# Side-chain choices in an antibody Fv against ZapA

The target is the cell division protein ZapA from Euryarchaeota, or possibly one domain of it: MILTEFEKMVYDGLMKCENLEDCKTIVKESINMLNEFKDDENSKPYYLMTLSNLSTMLQMMSHSLSVEQFKEELNKVVEF

The starting design is an antibody Fv with a heavy and a light chain: VH: QITLKESGPTLVKPTQTLTLTCTVSGFSLTKYSVHWIRQPPGKALEWLGVIYQLGNEDYNAAFMSRLTITKDNSKNQVVLTMNNMDPVDTATYYCARGRVGFFAFDYWGQGTLVTVSS VL: DIQMTQSPSSLSASVGDRVTITCKASQDISSALAWYQQKPGKAPKLLIYDATKLQTGVPDRFSGSGYGTDFTFTISSLQPEDIATYFCQQGYSLPLTFGQGTKLEIK

Co-folded model of the target and the binder:
């Protein structure tokens, strides 16, 4: 998964989390920020792709036993 | 109207700390990232770093030991601090707004020339 | 770090000419390339982002193409107000890096 600027911001925040609840909060706050651009035609394709990627991160958290496991799994799919 | 404006000292002595303030208008720092870029006279632009919407940062590794970028969302201000200035740091310093979804800069300040000299 | 190399370093053209500038990345950057116009004493202005997308308010005589390592910026019909330095910037990986610029003059 190649990260956009917005996703790089989220990824860096997630790497600093100490627990899964903080990670979930970051992703949910980021989705709220992203929703302010959902009707901007110039950003629409990137809004949809970014929302899909953030939703995947939430799903990965729900299947993780720890924040360390989540970070390890995320790093297997992220490209820089 | 979207604007960014750099302010701070134009002359700094070697070893001193540079502090530049970027004041933004027409957009929220909670919705857009702000980057710092400099241009030494007659040379290519150099990216220094970014402060993101969430308040976290990334820095160019070449400068990260000397750089801090902070912001105050309510004051519409982004602050660059660069320690241990050297004559080679003489450049025009710009702040610029990140284009949503891309590492690109859709609005730039006018820039401020900072000269580092004894 | 990803190096960005532009060609030519300078060029001179007449009003109405088609102008082409190239930018090469030292590694694959996908479509993560922007083009800027900078007039003397002024801040850069974004023209093209994501290799081909025209920034809002930019005339359609400006265009971009390319993917991977080789990118092209085109002015379809040069206007007097297009005198400037043009440069590319990769947005694929940090640190973000810029080409050295191409100075465009009207003869």
């Amino acid at each position: 998964m190649i990260l956009t600027e917005f996703e790089k911001m989220v990824y860096d925040g997630l790497m600093k989390c100490e627990n899964l609840e903080d990670c979930k909060t970051i992703v949910k706050e980021s989705i709220n920020m992203l929703n302010e651009f959902k009707d901007d035609e110039n950003s629409k394709p990137y809004y949809l792709m970014t929302l899909s990627n953030l939703s995947t991160m939430l799903q990965m958290m729900s299947h993780s036993l720890s924040v360390e496991q989540f970070k390890e799994e995320l790093n297997k799919v992220v490209e820089f | 109207q979207i604007t960014l404006k750099e302010s701070g000292p134009t002359l700094v002595k070697p070893t001193q700390t540079l502090t530049l303030t970027c004041t933004v208008s027409g957009f929220s720092l909670t919705k857009y990232s702000v980057h710092w870029i400099r241009q030494p006279p007659g040379k290519a632009l150099e990216w220094l770093g970014v402060i993101y919407q969430l308040g976290n940062e990334d820095y160019n590794a070449a400068f990260m030991s000397r750089l801090t970028i902070t912001k105050d969302n309510s004051k519409n201000q982004v602050v660059l601090t660069m320690n241990n200035m050297d004559p080679v740091d003489t450049a025009t310093y710009y702040c610029a707004r990140g284009r949503v979804g891309f590492f690109a800069f859709d609005y730039w300040g006018q820039g401020t020339l900072v000269t580092v000299s004894s | 770090d990803i190096q960005m190399t532009q060609s030519p370093s300078s060029l001179s053209a007449s009003v109405g000419d088609r102008v082409t500038i190239t930018c090469k990345a030292s590694q694959d950057i996908s479509s993560a390339l922007a083009w800027y116009q900078q007039k003397p004493g002024k801040a850069p202005k974004l023209l093209i982002y994501d290799a081909t997308k025209l920034q809002t308010g930019v005339p359609d005589r400006f265009s971009g193409s390319g993917y991977g390592t080789d990118f092209t910026f085109t002015i379809s019909s040069l206007q007097p107000e297009d005198i400037a330095t043009y440069f590319c910037q990769q947005g694929y990986s940090l640190p973000l890096t810029f080409g050295q610029g191409t100075k465009l003059e009207i003869k």

The site is mostly helical. On the target, Met9, Met33, Phe37 and Tyr46 offer nonpolar surface, interspersed with the charged Glu5, Lys8, Asp12 and Glu36. The heavy chain makes most of the starting contacts. Residues are numbered sequentially along each chain, and those of the antibody are labelled heavy or light.

All the structures and binding outcomes described here are computed, and none has been measured. Each candidate is built from, and compared with, the best design up to that point, called the reference.

## CDR-H1 and CDR-H2 around target Glu5 and Met9

The first candidate carries heavy Q53V and L54W, and the predicted change in binding is a decrease. In the reference, heavy Gln53 and Leu54 both lie against target Met9 and Met33. A branched valine and a bulky tryptophan may fit these methionines less well, but the candidate has no reliable pose to confirm this.

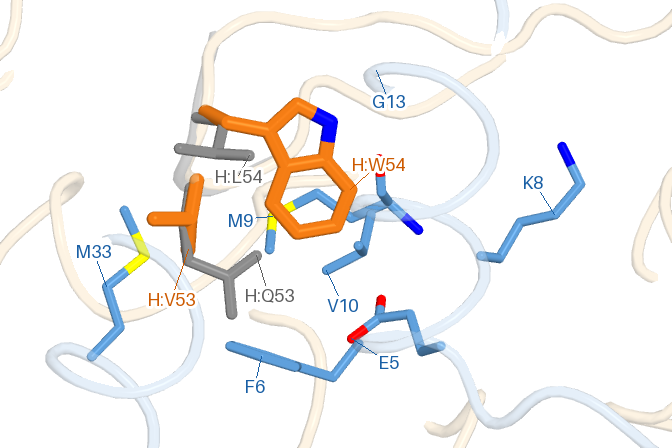
Heavy Q53V and L54W are overlaid on the reference pose near target Met9 and Met33, with old side chains gray, new ones orange and target residues blue. Each close-up shows one of several predicted models, with close polar atoms joined by dashes; the discussion ignores those that don't recur across predictions.

With heavy Y32R and Y52H, the Fv forms a weaker modelled interaction than the reference. Heavy Tyr32 normally rests on target Phe37, and heavy Tyr52 on target Glu5 and Met9. The new contacts are uncertain, although exchanging these broad rings for a flexible cation and a smaller polar ring plausibly costs packing.

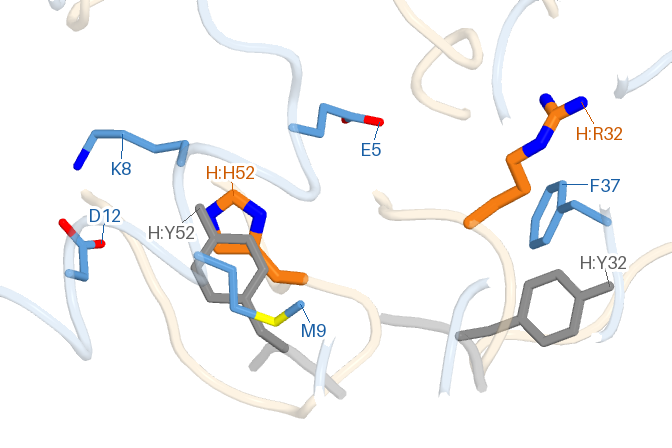
Heavy Y32R and Y52H are shown with target Glu5, Met9 and Phe37.

Carrying heavy Y52H and light Y92R, the Fv is expected to be a weaker binder than the reference. Light Tyr92 covers target Ile2, a nonpolar partner that probably suits tyrosine better than arginine. No dependable pose emerges. Heavy Y52H has now appeared in two losses, which casts suspicion on it without isolating its effect.

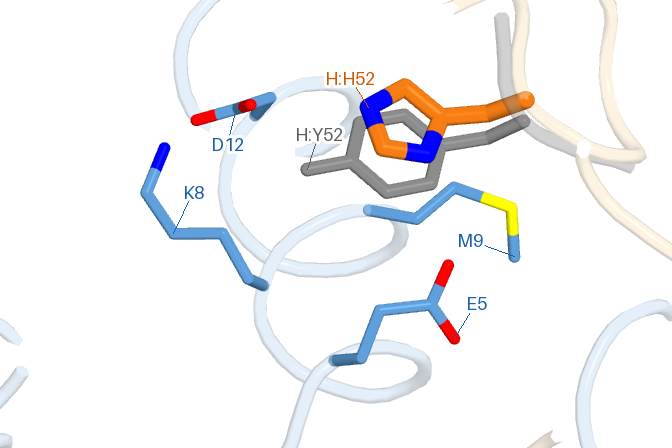
Heavy Y52H is shown beside target Glu5, Lys8, Met9 and Asp12.

For heavy S33Y with F102Y, predicted binding decreases. In the reference, heavy Ser33 hydrogen-bonds to target Glu5, and heavy Phe102 leans on target Tyr46. Tyrosine retains serine's hydroxyl but holds it much farther from the backbone, so the bond may be lost. The candidate cannot be placed with confidence, and either mutation could be responsible.

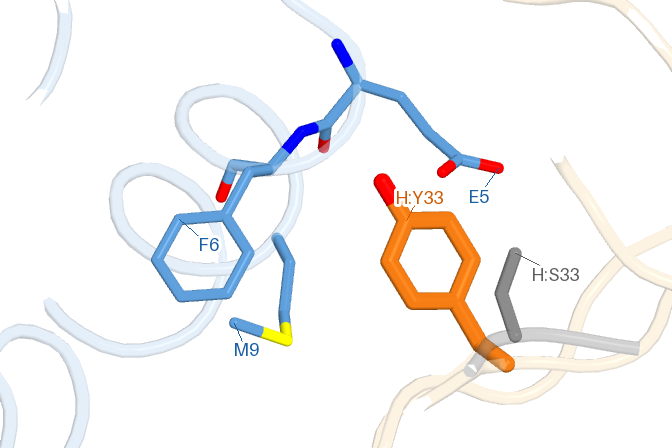
Heavy S33Y is overlaid on the reference pose near target Glu5, Phe6 and Met9.

## Between target Asp12 and Phe37

With heavy D58N and V100I, the modelled interaction is stronger than that of the reference. Heavy Asp58 makes a salt bridge with target Lys8 but sits near the like charge of target Asp12. Neutral asparagine gives up the bridge and hydrogen-bonds to Asp12, presumably relieving the repulsion. Heavy Ile100, one carbon larger than valine, keeps the contact with target Phe37 and also reaches Tyr46. Either change could explain the gain, and both pass into the new reference.

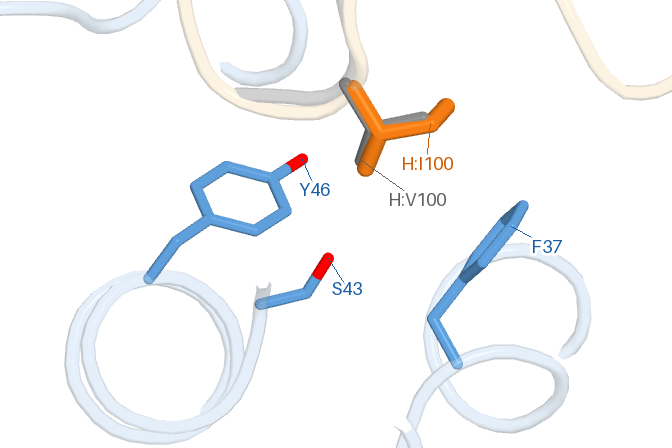
Heavy V100I is shown with target Phe37, Ser43 and Tyr46.

Carrying heavy N56M and light L94W, the Fv is expected to be a far weaker binder. Heavy Asn56 hydrogen-bonds to the backbone of target Met9, a role that a methionine side chain is ill equipped to fill. Light Leu94 only grazes target Lys8, and tryptophan may crowd that space, though the candidate's pose is unresolved.

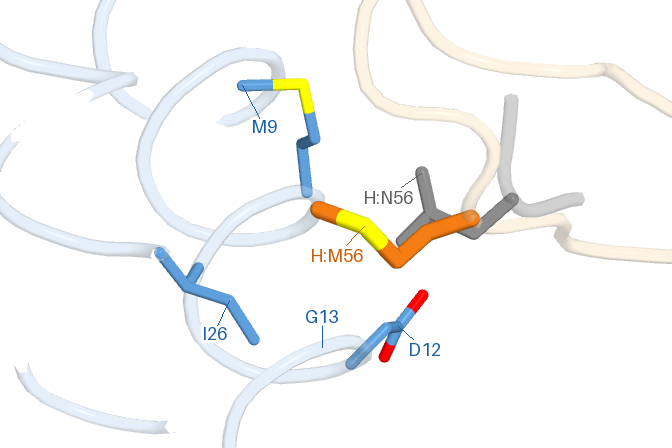
Heavy N56M is shown near target Met9, Asp12, Gly13 and Ile26.

For heavy Q53V with G101I, the predicted change is a large decrease in binding. In this reference, heavy Gln53 contacts target Met9, while heavy Gly101 skims target Thr4, Glu5 and Tyr46. Glycine permits close approaches and backbone angles that isoleucine resists. That could explain the loss, but there is no trustworthy pose, and the valine may contribute too.

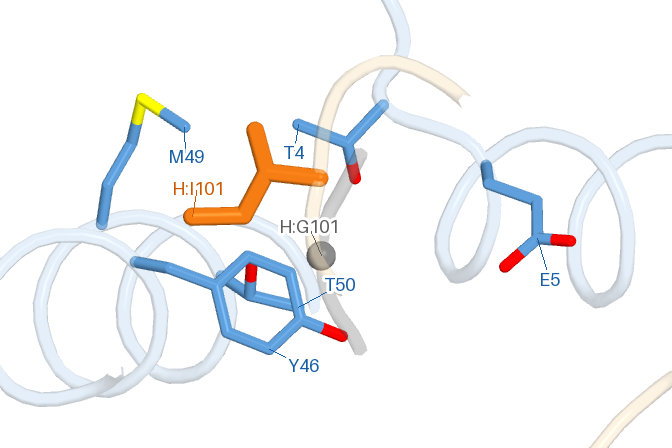
Heavy G101I is overlaid on the reference pose near target Thr4, Glu5 and Tyr46.

## CDR-H3 along target Glu5, Ser43 and Tyr46

With heavy H35A and F103H, the Fv forms a much weaker computed interaction than the reference. Both original residues engage target Glu5: heavy His35 by a hydrogen bond, and heavy Phe103 by packing that extends to target Lys8. Alanine cannot make that bond, and histidine offers less nonpolar surface than phenylalanine. The new arrangement is uncertain, but a poorer environment for the glutamate is a reasonable inference.

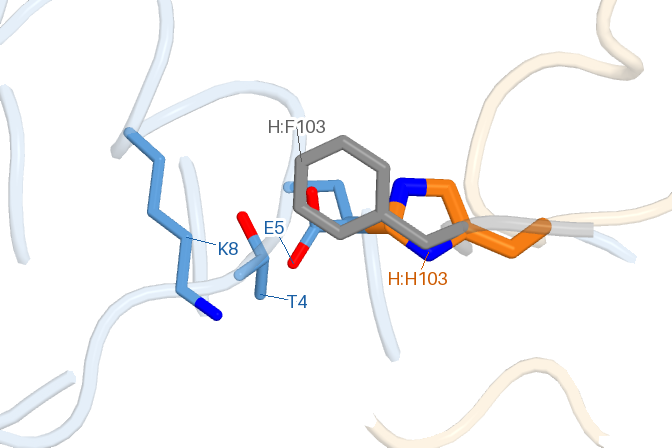
Heavy F103H is shown with target Thr4, Glu5 and Lys8.

For heavy R99E alone, predicted binding increases greatly. Neither side chain makes much contact: arginine brushes target Glu5 and Asn42, and glutamate brushes Glu5 and Ser43. The gains appear next door, where heavy Ile100 acquires a backbone hydrogen bond to target Thr4 and settles against Phe6 and Ser43. The mutation therefore seems to act indirectly, by changing how CDR-H3 sits. This candidate becomes the reference.

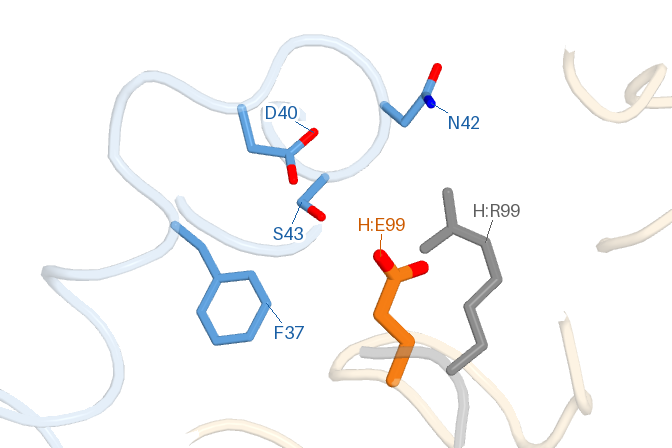
Heavy R99E is shown near target Phe37, Asp40, Asn42 and Ser43.

Carrying heavy E99R and F103Y, the Fv is expected to bind more weakly than the reference. With arginine restored, heavy Ile100 loses its backbone bond to target Thr4 and its contacts with Ser43 and Tyr46, although heavy Phe102 picks up Tyr46. Heavy Tyr103 meets target Glu5 and Lys8 just as phenylalanine does. The reversion is thus the likelier cause, in agreement with the preceding candidate.

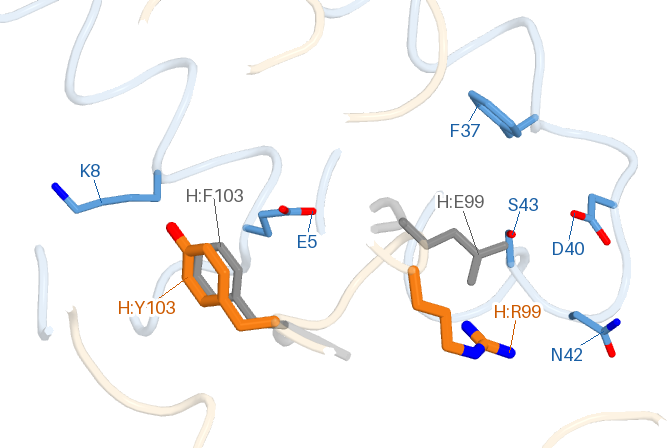
Heavy E99R and F103Y are shown with target Glu5, Lys8, Asn42 and Ser43.

With heavy F102Y and D106G, the modelled interaction is stronger than that of the reference. Heavy Phe102 lies along target Ile2, Leu3 and Thr4 in the reference, whereas the tyrosine rests on target Tyr46. Heavy position 106 makes no lasting target contact as aspartate or glycine, so any effect there is probably indirect.

Other contacts shift as well. Heavy Tyr52 leaves target Glu5 to pack against and hydrogen-bond with Asp12, and heavy Gln53 regains target Met33. Heavy Gly101 loses a backbone bond to target Glu5, and light Tyr49 parts from target Tyr46. Neither mutation can be credited alone, and both enter the reference.

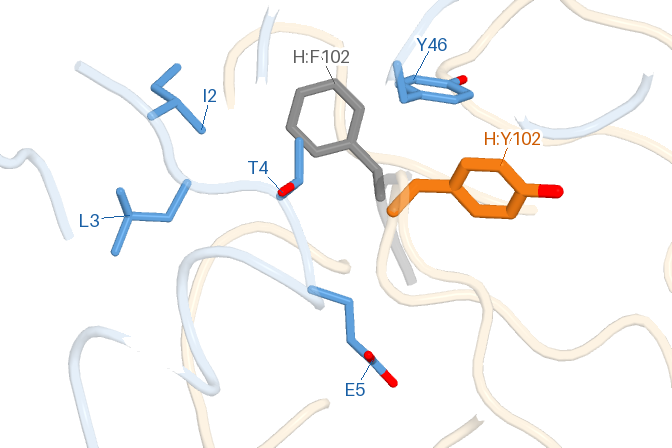
Heavy F102Y is shown with target Ile2, Leu3, Thr4 and Tyr46.

## CDR-H2 and the tip of CDR-H3

Carrying heavy Q53P and light S31T, the Fv is expected to be a weaker binder than the reference. Heavy Gln53 spans target Met9 and Met33, while proline reaches only Met9. Light position 31 has no persistent contact before or after, which points toward the proline.

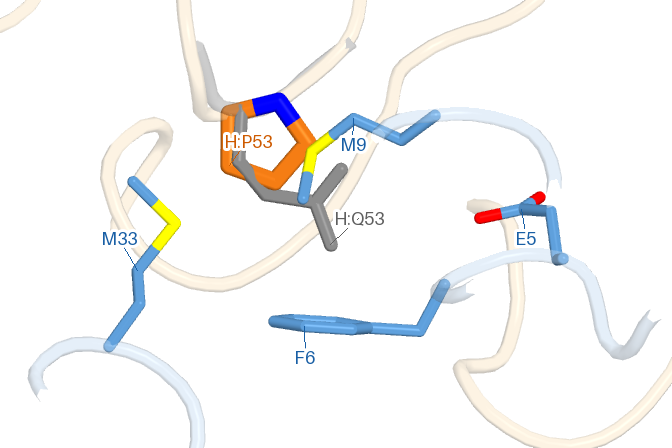
Heavy Q53P is shown with target Glu5, Phe6, Met9 and Met33.

For heavy Q53P alone, predicted binding again decreases. The contact with target Met33 disappears as before, and proline is now shown to be sufficient for a loss. Its short ring may cover the methionines less well than glutamine, or its rigid backbone may constrain the loop.

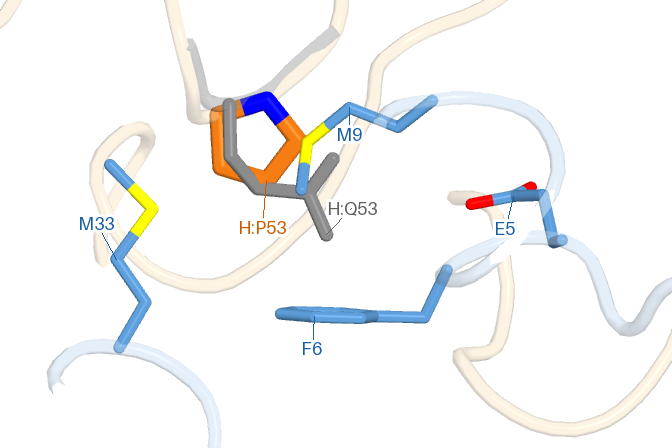
Heavy Q53P is shown near target Met9 and Met33.

With heavy Q53P and G101F, the computed interaction is weaker than that of the reference. Here proline touches both target methionines, so a missing Met33 contact cannot explain every proline result. Heavy Phe101 replaces glycine's slight contacts with packing against target Leu34, Phe37, Ser43, Tyr46 and Tyr47. Heavy Lys31 gains a salt bridge to target Glu36, and light Lys53 a hydrogen bond to target Tyr46.

In exchange, heavy Ile100 loses a backbone bond to target Glu5, heavy Tyr102 leaves target Tyr46, and heavy Lys31 leaves target Phe37. The new ring appears to compete with its neighbours for the same surface.

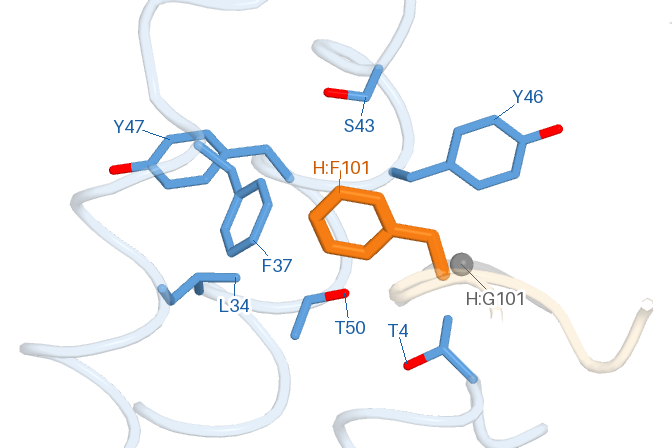
Heavy G101F is shown among target Leu34, Phe37, Ser43, Tyr46 and Tyr47.

Carrying heavy S33F and L54I, the Fv is expected to bind far more weakly. Phenylalanine cannot reproduce the hydrogen bond from heavy Ser33 to target Glu5, and isoleucine alters the branching where heavy Leu54 meets target Met9 and Met33. No reliable pose is available. Both aromatic replacements of the serine accompany losses, suggesting a need for something small and polar, though neither is tested alone.

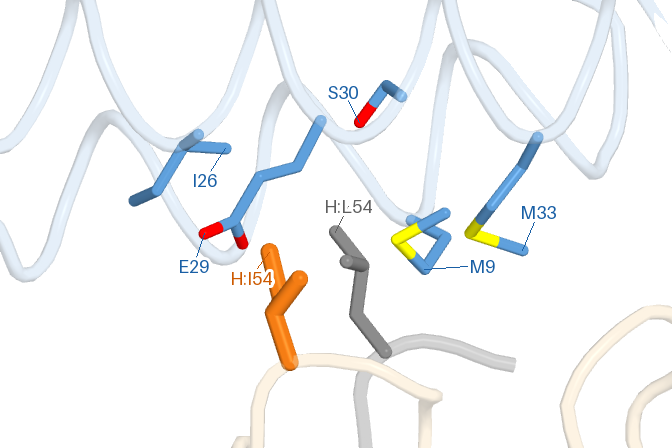
Heavy L54I is shown near target Met9, Ile26, Ser30 and Met33.

For heavy N58Y with G101V, predicted binding falls sharply. Heavy Tyr58 lies against target Asp12 without asparagine's hydrogen bond. Heavy Val101 engages more than glycine does, forming a backbone bond with target Glu5 and touching Ser43 and Tyr46. The backbones of heavy Glu57 and Ile100 gain bonds to target Lys16 and Glu5, respectively, while heavy Lys31 loses its packing with target Glu36. The missing Asp12 bond may matter, but the contacts do not explain so large a loss.

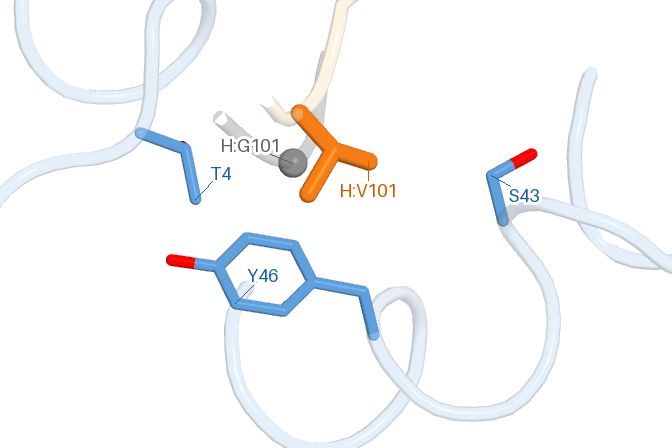
Heavy G101V is shown with target Thr4, Ser43 and Tyr46.

## The whole interface

The best design carries heavy D58N, R99E, V100I, F102Y and D106G with an unchanged light chain. Its modelled pose is confident, and it is predicted to bind far better than the starting Fv.

Its sequence is: VH: QITLKESGPTLVKPTQTLTLTCTVSGFSLTKYSVHWIRQPPGKALEWLGVIYQLGNENYNAAFMSRLTITKDNSKNQVVLTMNNMDPVDTATYYCARGEIGYFAFGYWGQGTLVTVSS VL: DIQMTQSPSSLSASVGDRVTITCKASQDISSALAWYQQKPGKAPKLLIYDATKLQTGVPDRFSGSGYGTDFTFTISSLQPEDIATYFCQQGYSLPLTFGQGTKLEIK

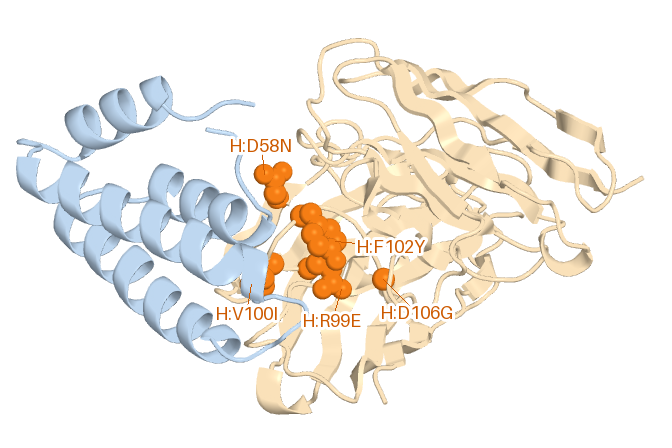
The final complex is shown with the target pale blue, the Fv pale orange and the side chains that differ from the start as orange spheres.

The predictions favor a CDR-H3 that lies close along the target's N-terminal segment. Heavy Ile100 is central, bonding through its backbone to target Thr4, Glu5 and Phe6 while its aliphatic side chain meets Phe6, Phe37 and Ser43. Glutamate in place of arginine at heavy 99 appears to support this fit and is the only improvement traced to a single mutation. Aromatic heavy Tyr102 and Phe103 cover target Tyr46 and the Glu5–Lys8 surface, respectively, with the tyrosine favored in company with heavy Gly106.

Elsewhere, the predictions favor compact hydrogen-bonding side chains: heavy Ser33 and His35 for target Glu5, heavy Asn56 for the target Met9 backbone, and neutral heavy Asn58 for target Asp12. Heavy Tyr52, Gln53 and Leu54 cover the methionine patch, heavy Tyr32 covers target Phe37, and light Tyr92 covers target Ile2 and Phe80. Heavy Glu57 adds a salt bridge to target Lys16.

The predictions disfavor proline at heavy 53 and arginine at heavy 99. On the weaker evidence of paired mutations, they also disfavor aromatics at heavy 33, histidine at heavy 52, bulky or branched replacements for heavy Gly101, and nonpolar substitutes for the hydrogen-bonding residues.